Interviewer: The target is the 3-ketoacyl-[acyl-carrier-protein] reductase beta subunit: MEKRLGQVNFLVNAAGINRDSLLVRTKTEDMLSQLHTNLLGSMLTCRAAVRTMIQQQGGSIVNVGSIVGLKGNSGQSVYSASKAGVVGFSRALAKEVGRKKIRVNVVAPGFVYTDMTKDLKEEHLKKHIPLGRFGEAIEVAHAVVFLLESPYITGHVLVVDGGLQLTM

The starting minibinder is: MIKADKVKAPDGINVIKITLDDDDVDEEDFEKLRKKLREILEKAKKKGKGPSSSAKGINYSVEAVENVVKKLEKKGSLKELVINPIN

Modelled complex:
Amino acid sequence: MEKRLGQVNFLVNAAGINRDSLLVRTKTEDMLSQLHTNLLGSMLTCRAAVRTMIQQQGGSIVNVGSIVGLKGNSGQSVYSASKAGVVGFSRALAKEVGRKKIRVNVVAPGFVYTDMTKDLKEEHLKKHIPLGRFGEAIEVAHAVVFLLESPYITGHVLVVDGGLQLTM
Amino acid sequence: MIKADKVKAPDGINVIKITLDDDDVDEEDFEKLRKKLREILEKAKKKGKGPSSSAKGINYSVEAVENVVKKLEKKGSLKELVINPIN
């Protein structure tokens, strides 16, 4: 019974921490924490999943990046580097595993509403977003699922940012 | 039934494996998923080691994971989903 249903395996790497600070004040410990969690963690999880997906002759991976990995952001140089690394890693991996029927894509969100974004800076930041608001978690999820299930998309970076990149 | 377990990948990294078992998924299943995800993420935060809270986005992570699972379940596409939500 279960033998006919084991054809599709999905990986979503959504891990991310940030330790925002100007570089001159950034502790080395915080640099390492962000790189290890956001970048190395994604690489290790991808390696484990690819081993399985090769044996299963198929799979789909979505790595969650960030618009700041594409554009940079003041006070987030290390975080931005970690998320830019996810893009380079994902594109290279997509080339490497495509013939094994494994797809690898990135979703790069802009600002997204969370309980933690209800402070003074939200109103200021919204002014730079063409759609005039932060994104919702479900809107990021729509993009993730779209990439997971799009059989002819691999190596892609899908920006979900309300247009923010146009004004950064 | 939706089953969510913390699993150690071969290289020692912790991930959440979500398995959709059978076809009778209801709101109680999603409530259990939310609770389990929060439990796993809170434990990971406790081990996160930084001086600042690594709880930023726990609510976002739980909501995002649940939304992905719901959409995949409705499409009948989900059997095994591995999520690396851990900092």
């Amino acid at each position: 019974m279960e033998k006919r249903l084991g054809q599709v395996n999905f990986l979503v790497n959504a891990a991310g921490i940030n330790r925002d600070s100007l570089l001159v004040r950034t502790k080395t410990e915080d640099m390492l924490s962000q790189l290890h969690t956001n970048l190395l963690g994604s690489m290790l999880t991808c390696r484990a999943a690819v081993r399985t997906m090769i044996q299963q002759q198929g799979g789909s991976i979505v790595n969650v990046g960030s618009i700041v990995g594409l554009k940079g952001n003041s006070g987030q140089s290390v975080y931005s580097a970690s998320k830019a690394g996810v893009v380079g890693f994902s594109r290279a991996l997509a080339k490497e595993v495509g013939r094994k029927k494994i797809r690898v894509n990135v979703v790069a969100p802009g600002f997204v509403y969370t309980d933690m974004t209800k402070d003074l800076k939200e109103e200021h930041l919204k002014k730079h977003i063409p759609l005039g608001r932060f994104g919702e978690a479900i809107e990021v999820a729509h993009a993730v699922v779209f990439l997971l299930e799009s059989p002819y998309i691999t190596g892609h970076v899908l920006v979900v940012d309300g247009g923010l990149q146009l004004t950064m | 039934m939706i089953k969510a377990d913390k699993v150690k990948a071969p290289d020692g990294i912790n991930v959440i494996k979500i398995t959709l078992d059978d076809d009778d998924v209801d709101e109680e299943d999603f409530e259990k998923l939310r609770k389990k995800l929060r439990e796993i993420l809170e434990k990971a935060k406790k081990k996160g080691k930084g001086p600042s809270s690594s709880a930023k986005g726990i609510n976002y992570s739980v909501e995002a994971v649940e939304n992905v699972v719901k959409k995949l379940e409705k499409k009948g596409s989900l059997k095994e989903l591995v999520i690396n939500p851990i900092n």

Designer: All structures and binding effects here are computed, not measured, and may be mistaken.

Interviewer: The start is our first reference. Its Y60 rests against the target's V112, T114 and A137. What does Y60V do?

Designer: Predicted affinity hardly changes, so tyrosine stays. The binder shifts and valine meets target A14. New contacts near the target's N-terminus may offset those lost.

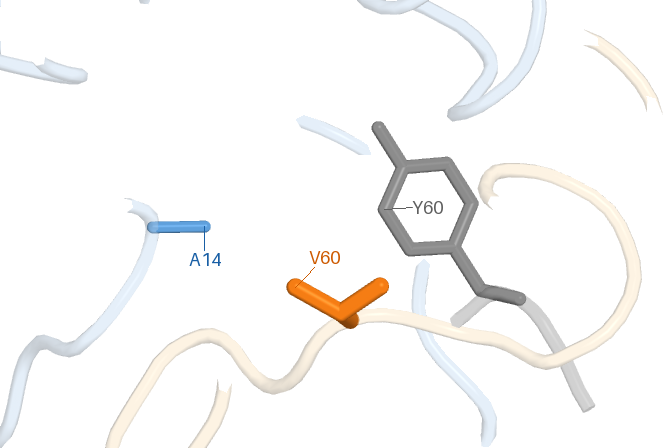
Y60V near target A14, with the old side chain gray, the new one orange and target residues blue. Dashes in these pictures mark polar contacts in a single prediction; the text follows the consensus of the predictions, so the two can differ.

Interviewer: Binder loop residue S77 hydrogen-bonds to target E149. What about S77W?

Designer: This candidate is predicted to bind more weakly and is dropped. Its placement is uncertain, so contacts can't explain why; tryptophan may be too bulky here.

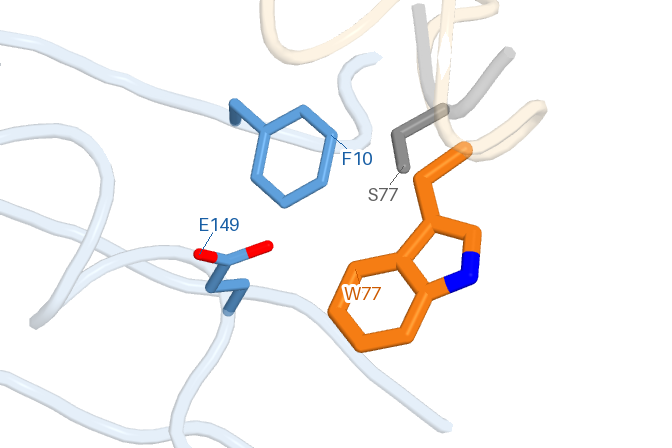
S77W with target F10 and E149.

Interviewer: E80, in the binder's third strand, pairs backbones with target F10. And E80S?

Designer: Predicted affinity rises, making this the reference. Serine keeps that pairing and adds hydrogen bonds with target N9 and the backbone of Q7. A shorter side chain may let the chains settle closer.

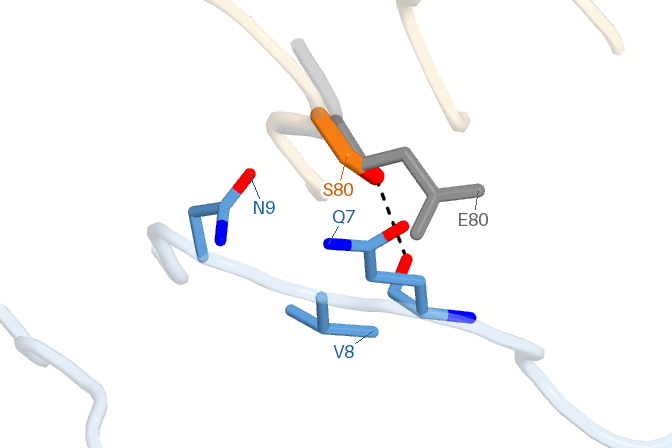
E80S beside target Q7, V8 and N9.

Interviewer: V7, in the binder's first strand, only grazes target R4 and L5. How does V7G fare?

Designer: It underperforms in silico, so valine remains. Glycine makes no lasting contact, and binder S77 loses its contact with target F10. Glycine's flexibility probably loosens the strand.

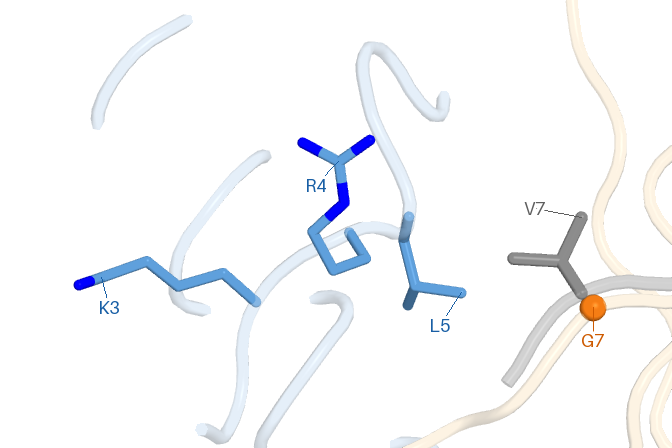
V7G near target K3, R4 and L5.

Interviewer: Binder L81 lies against target F10. What happens with L81S?

Designer: Predicted affinity falls sharply, and leucine is retained. No reliable binding arrangement emerges, but a small polar residue plausibly removes hydrophobic cover from that aromatic ring.

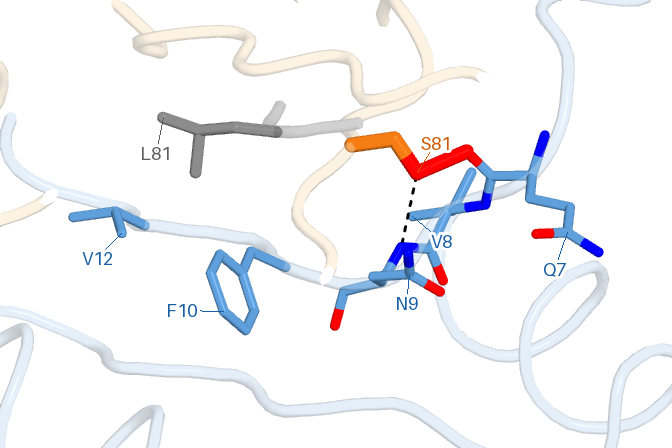
L81S with target Q7, V8, N9, F10 and V12.

Interviewer: A64, on the binder's second helix, has no consistent target contact. What about A64F?

Designer: That is expected to be a much stronger binder, and becomes the reference. The ring reaches target V12, V140, A141 and V144, apparently filling a hydrophobic hollow that alanine leaves empty. This seems to outweigh losing the hydrogen bond from binder N59 to target D115.

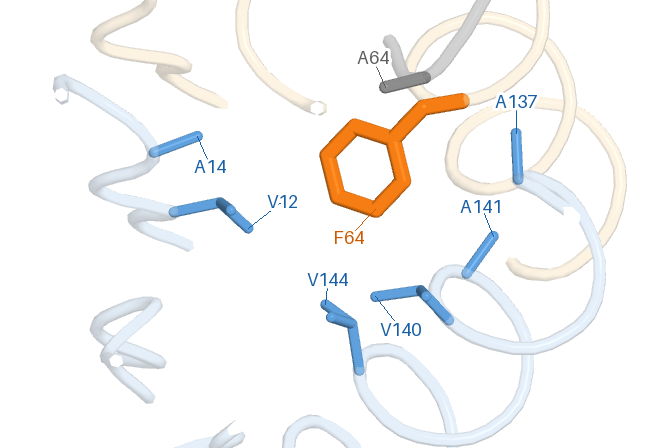
A64F among target V12, A14, A137, V140, A141 and V144.

Interviewer: Binder S77 currently touches target F10 and hydrogen-bonds to E149. How does S77L compare?

Designer: Predicted affinity increases, and the swap carries forward. Leucine gives up the hydrogen bond but stays against target F10. It probably offers that ring more nonpolar surface without tryptophan's bulk.

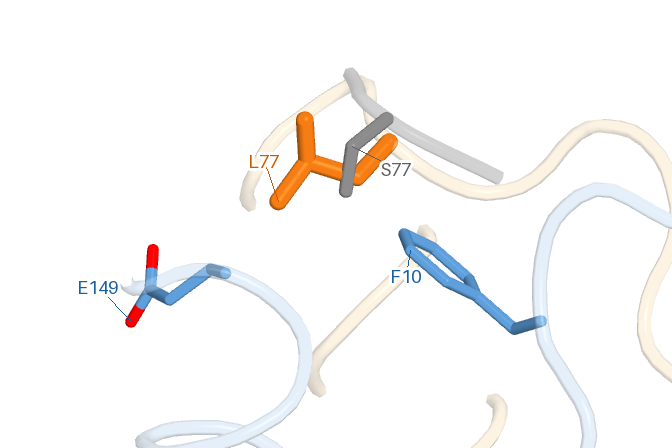
S77L beside target F10 and E149.

Interviewer: Binder A9 touches target L5, binder S61 has no stable partner, and binder P85 brushes target A14 and A15. What does A9L/S61M/P85I give?

Designer: It is predicted to bind more tightly, so all three enter the reference. Leucine still meets target L5, while methionine and isoleucine both settle against target A14. Extra hydrophobic burial there could help, though this candidate cannot separate the swaps.

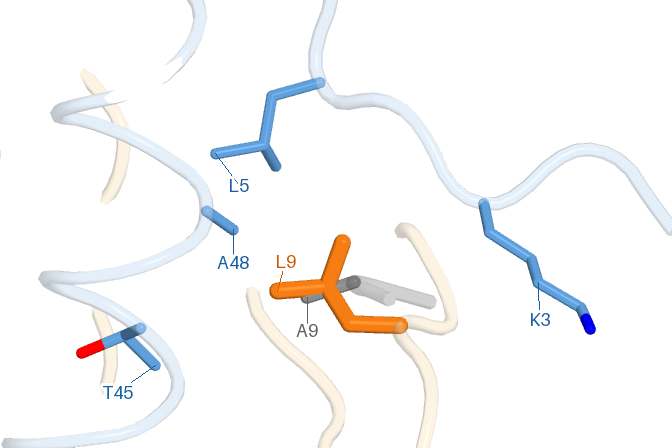
A9L with target K3, L5, T45 and A48.

Interviewer: Binder V82 nestles among target L5, V8 and L11, pairing backbones with F10 and V12. And V82F?

Designer: Predicted affinity is about level, and the reference stands. Phenylalanine preserves the backbone bonds and touches target L5 and V8, but not L11. The extra size appears to buy nothing.

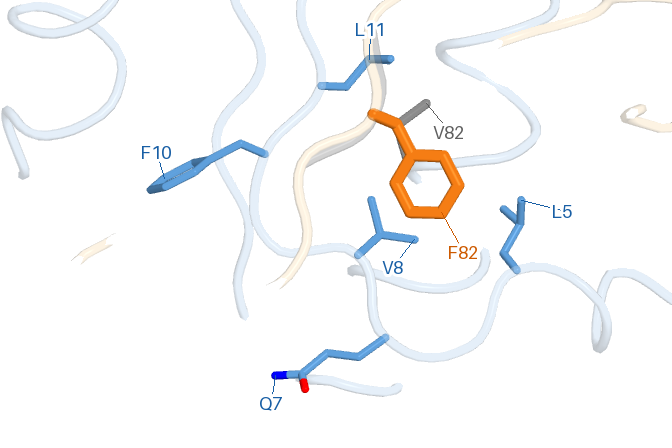
V82F near target L5, Q7, V8, F10 and L11.

Interviewer: On the binder's helix, K71 lies along target A141, H142 and V145. What comes of K71L?

Designer: It performs similarly in silico, so lysine stays. Leucine touches the same residues, suggesting that lysine's hydrocarbon stem matters more here than its charge.

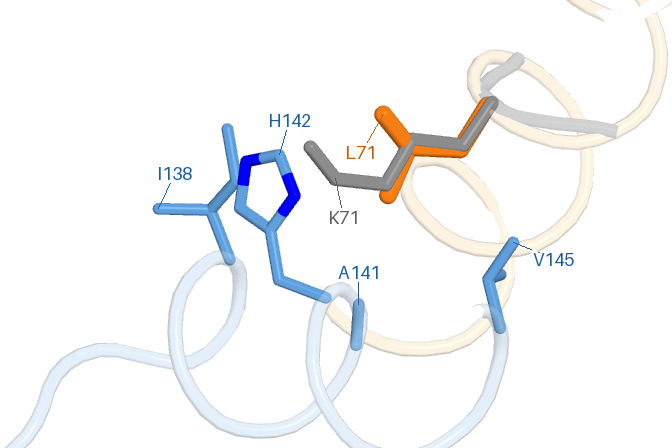
K71L with target I138, A141, H142 and V145.

Interviewer: Binder S80 hydrogen-bonds with target Q7, N9 and F10. What about S80V?

Designer: Predicted affinity holds steady, and serine remains. Valine trades the bond to target Q7 for packing against Q7 and V8, while its backbone bonds persist. Compactness and backbone pairing thus seem more important than the hydroxyl.

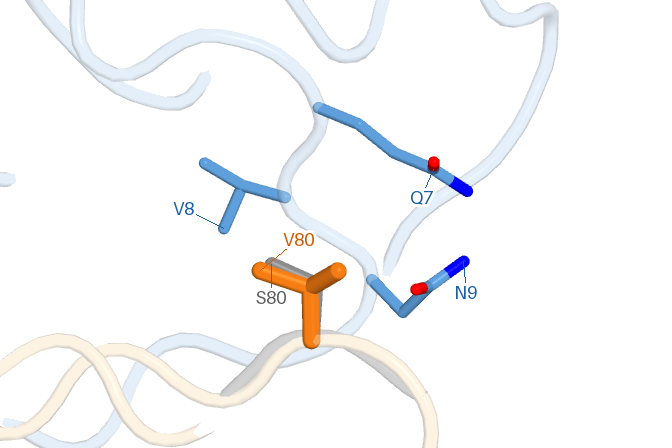
S80V beside target Q7, V8 and N9.

Interviewer: Consider S54L/K56H/L72Y. Binder S54 has no regular partner, K56 touches target D115, and binder L72 sits among target F10, V145 and L148.

Designer: This is expected to be a far weaker binder and is set aside. Leucine reaches target G16, histidine moves to target T114, and tyrosine retains only target F10. A larger, more polar ring may fit that hydrophobic niche poorly, but no swap can be blamed individually.

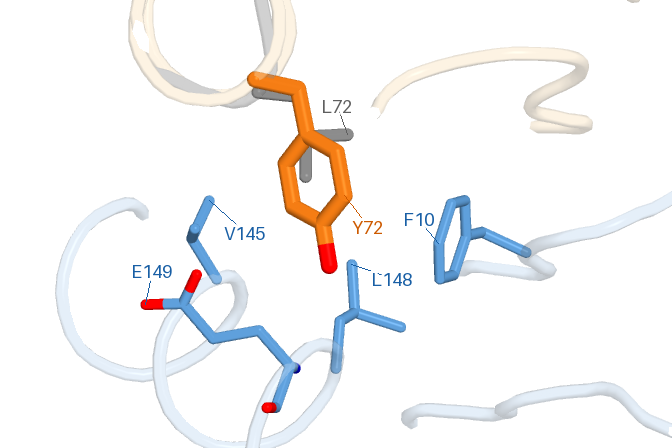
L72Y with target F10, V145, L148 and E149.

Interviewer: Binder L9 contacts target L5. What if L9A restores alanine?

Designer: Predicted affinity barely moves, so the reference keeps leucine. Alanine also reaches target L5, which suggests the earlier joint gain comes mainly from S61M, P85I or both.

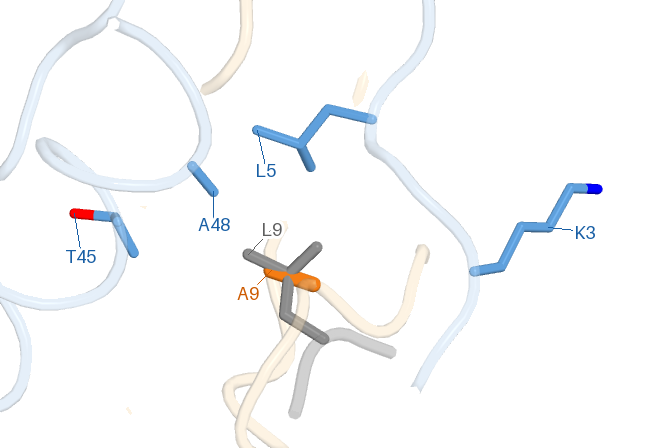
L9A near target K3, L5, T45 and A48.

Interviewer: Binder K56 leans on target D115. How does K56I do?

Designer: It is predicted to bind about as tightly and isn't adopted. Isoleucine leaves target D115 and just skims T114, so the lysine contact probably contributes little.

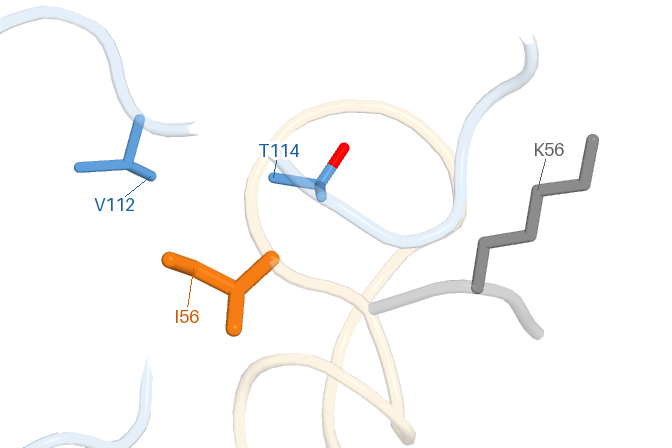
K56I with target V112 and T114.

Interviewer: What of V7L/N59T/Y60I? Binder V7 grazes target R4 and L5, binder N59 again hydrogen-bonds to target D115, and binder Y60 covers target V112, T114 and A137.

Designer: The candidate roughly matches the reference in silico and doesn't replace it. Leucine meets target K3, threonine has no lasting contact, and isoleucine keeps only target T114. A new backbone bond between binder K8 and target K3 may compensate, though the separate effects are unknown.

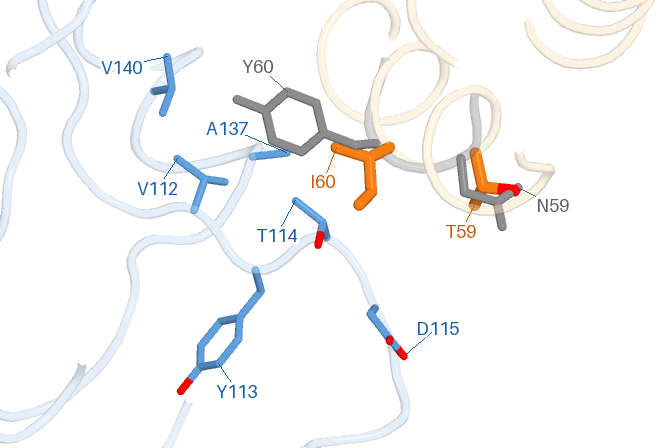
Y60I and N59T with target V112, Y113, T114, D115, A137 and V140.

Interviewer: Back at binder K56, against target D115, what does K56M do?

Designer: Predicted affinity is essentially unchanged, leaving lysine in place. Methionine only brushes target V112 and T114. Like isoleucine, it apparently finds little surface to bury.

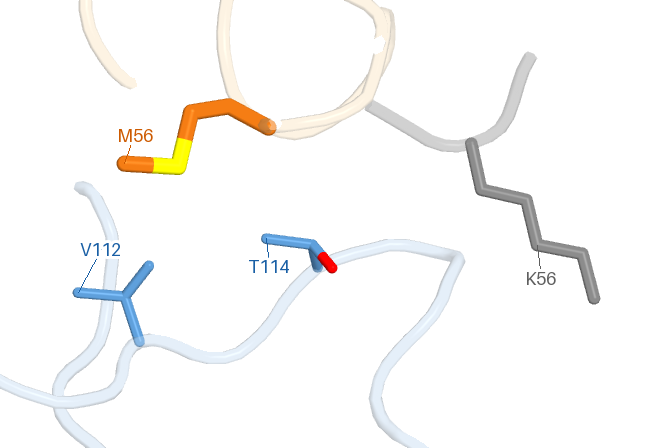
K56M near target V112 and T114.

Interviewer: And V82I, where the binder's valine touches target L5, V8 and L11?

Designer: It is expected to be a comparable binder, so valine stays. Isoleucine keeps those contacts and the backbone pairing with target F10 and V12. As with phenylalanine, a larger hydrophobic residue seems tolerated but unnecessary.

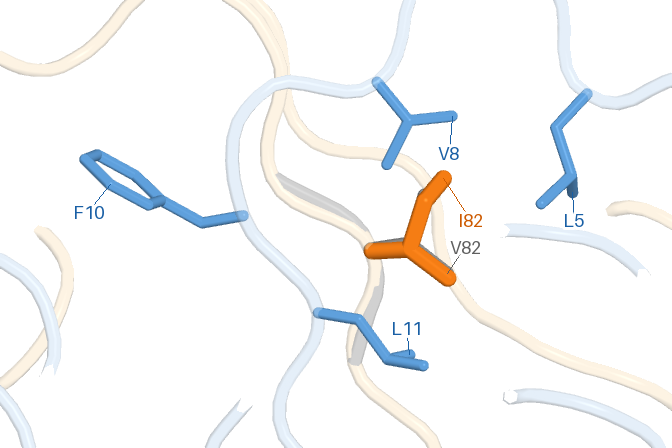
V82I beside target L5, V8, F10 and L11.

Interviewer: Which candidate comes out best overall?

Designer: The one carrying A9L/S61M/A64F/S77L/E80S/P85I, which is predicted to bind far more tightly than the start: MIKADKVKLPDGINVIKITLDDDDVDEEDFEKLRKKLREILEKAKKKGKGPSSSAKGINYMVEFVENVVKKLEKKGLLKSLVINIIN

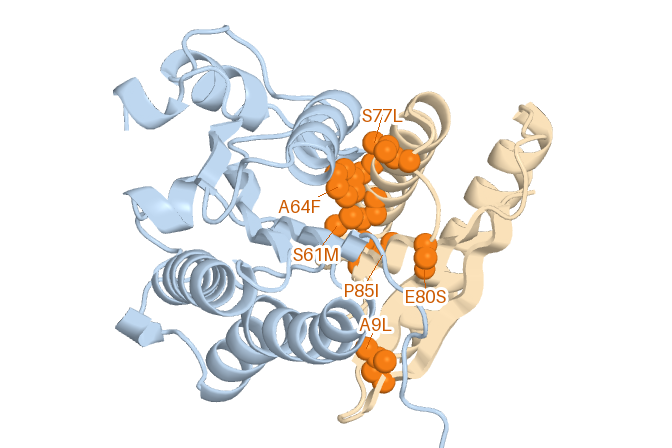
The final complex, with the target pale blue, the binder pale orange and side chains that differ from the start as orange spheres.

Interviewer: What does this target want from a binder?

Designer: The predictions favor a paired strand beside a helix with a hydrophobic face. Binder positions 80, 82 and 84 hydrogen-bond along the target's backbone between N9 and A15. Position 80 suits a compact residue such as serine or valine, and 82 accepts hydrophobic residues of several sizes.

On the binder's helix, the clearest preference is phenylalanine at 64, reaching between target V12 and the helix bearing V140, A141 and V144. Binder leucines at 72, 77 and 81 surround target F10, while methionine at 61 and isoleucine at 85, favored together, cover target A14. Salt bridges join binder D11 to target R47 and binder K75 to target E149, though no swap tests them. Binder positions 9, 56, 60 and 71 look tolerant.

The predictions argue against glycine at binder position 7, tryptophan at 77 and especially serine at 81, along with the combination S54L/K56H/L72Y. They favor added bulk where it can fill a hydrophobic space while leaving the backbone pairing intact.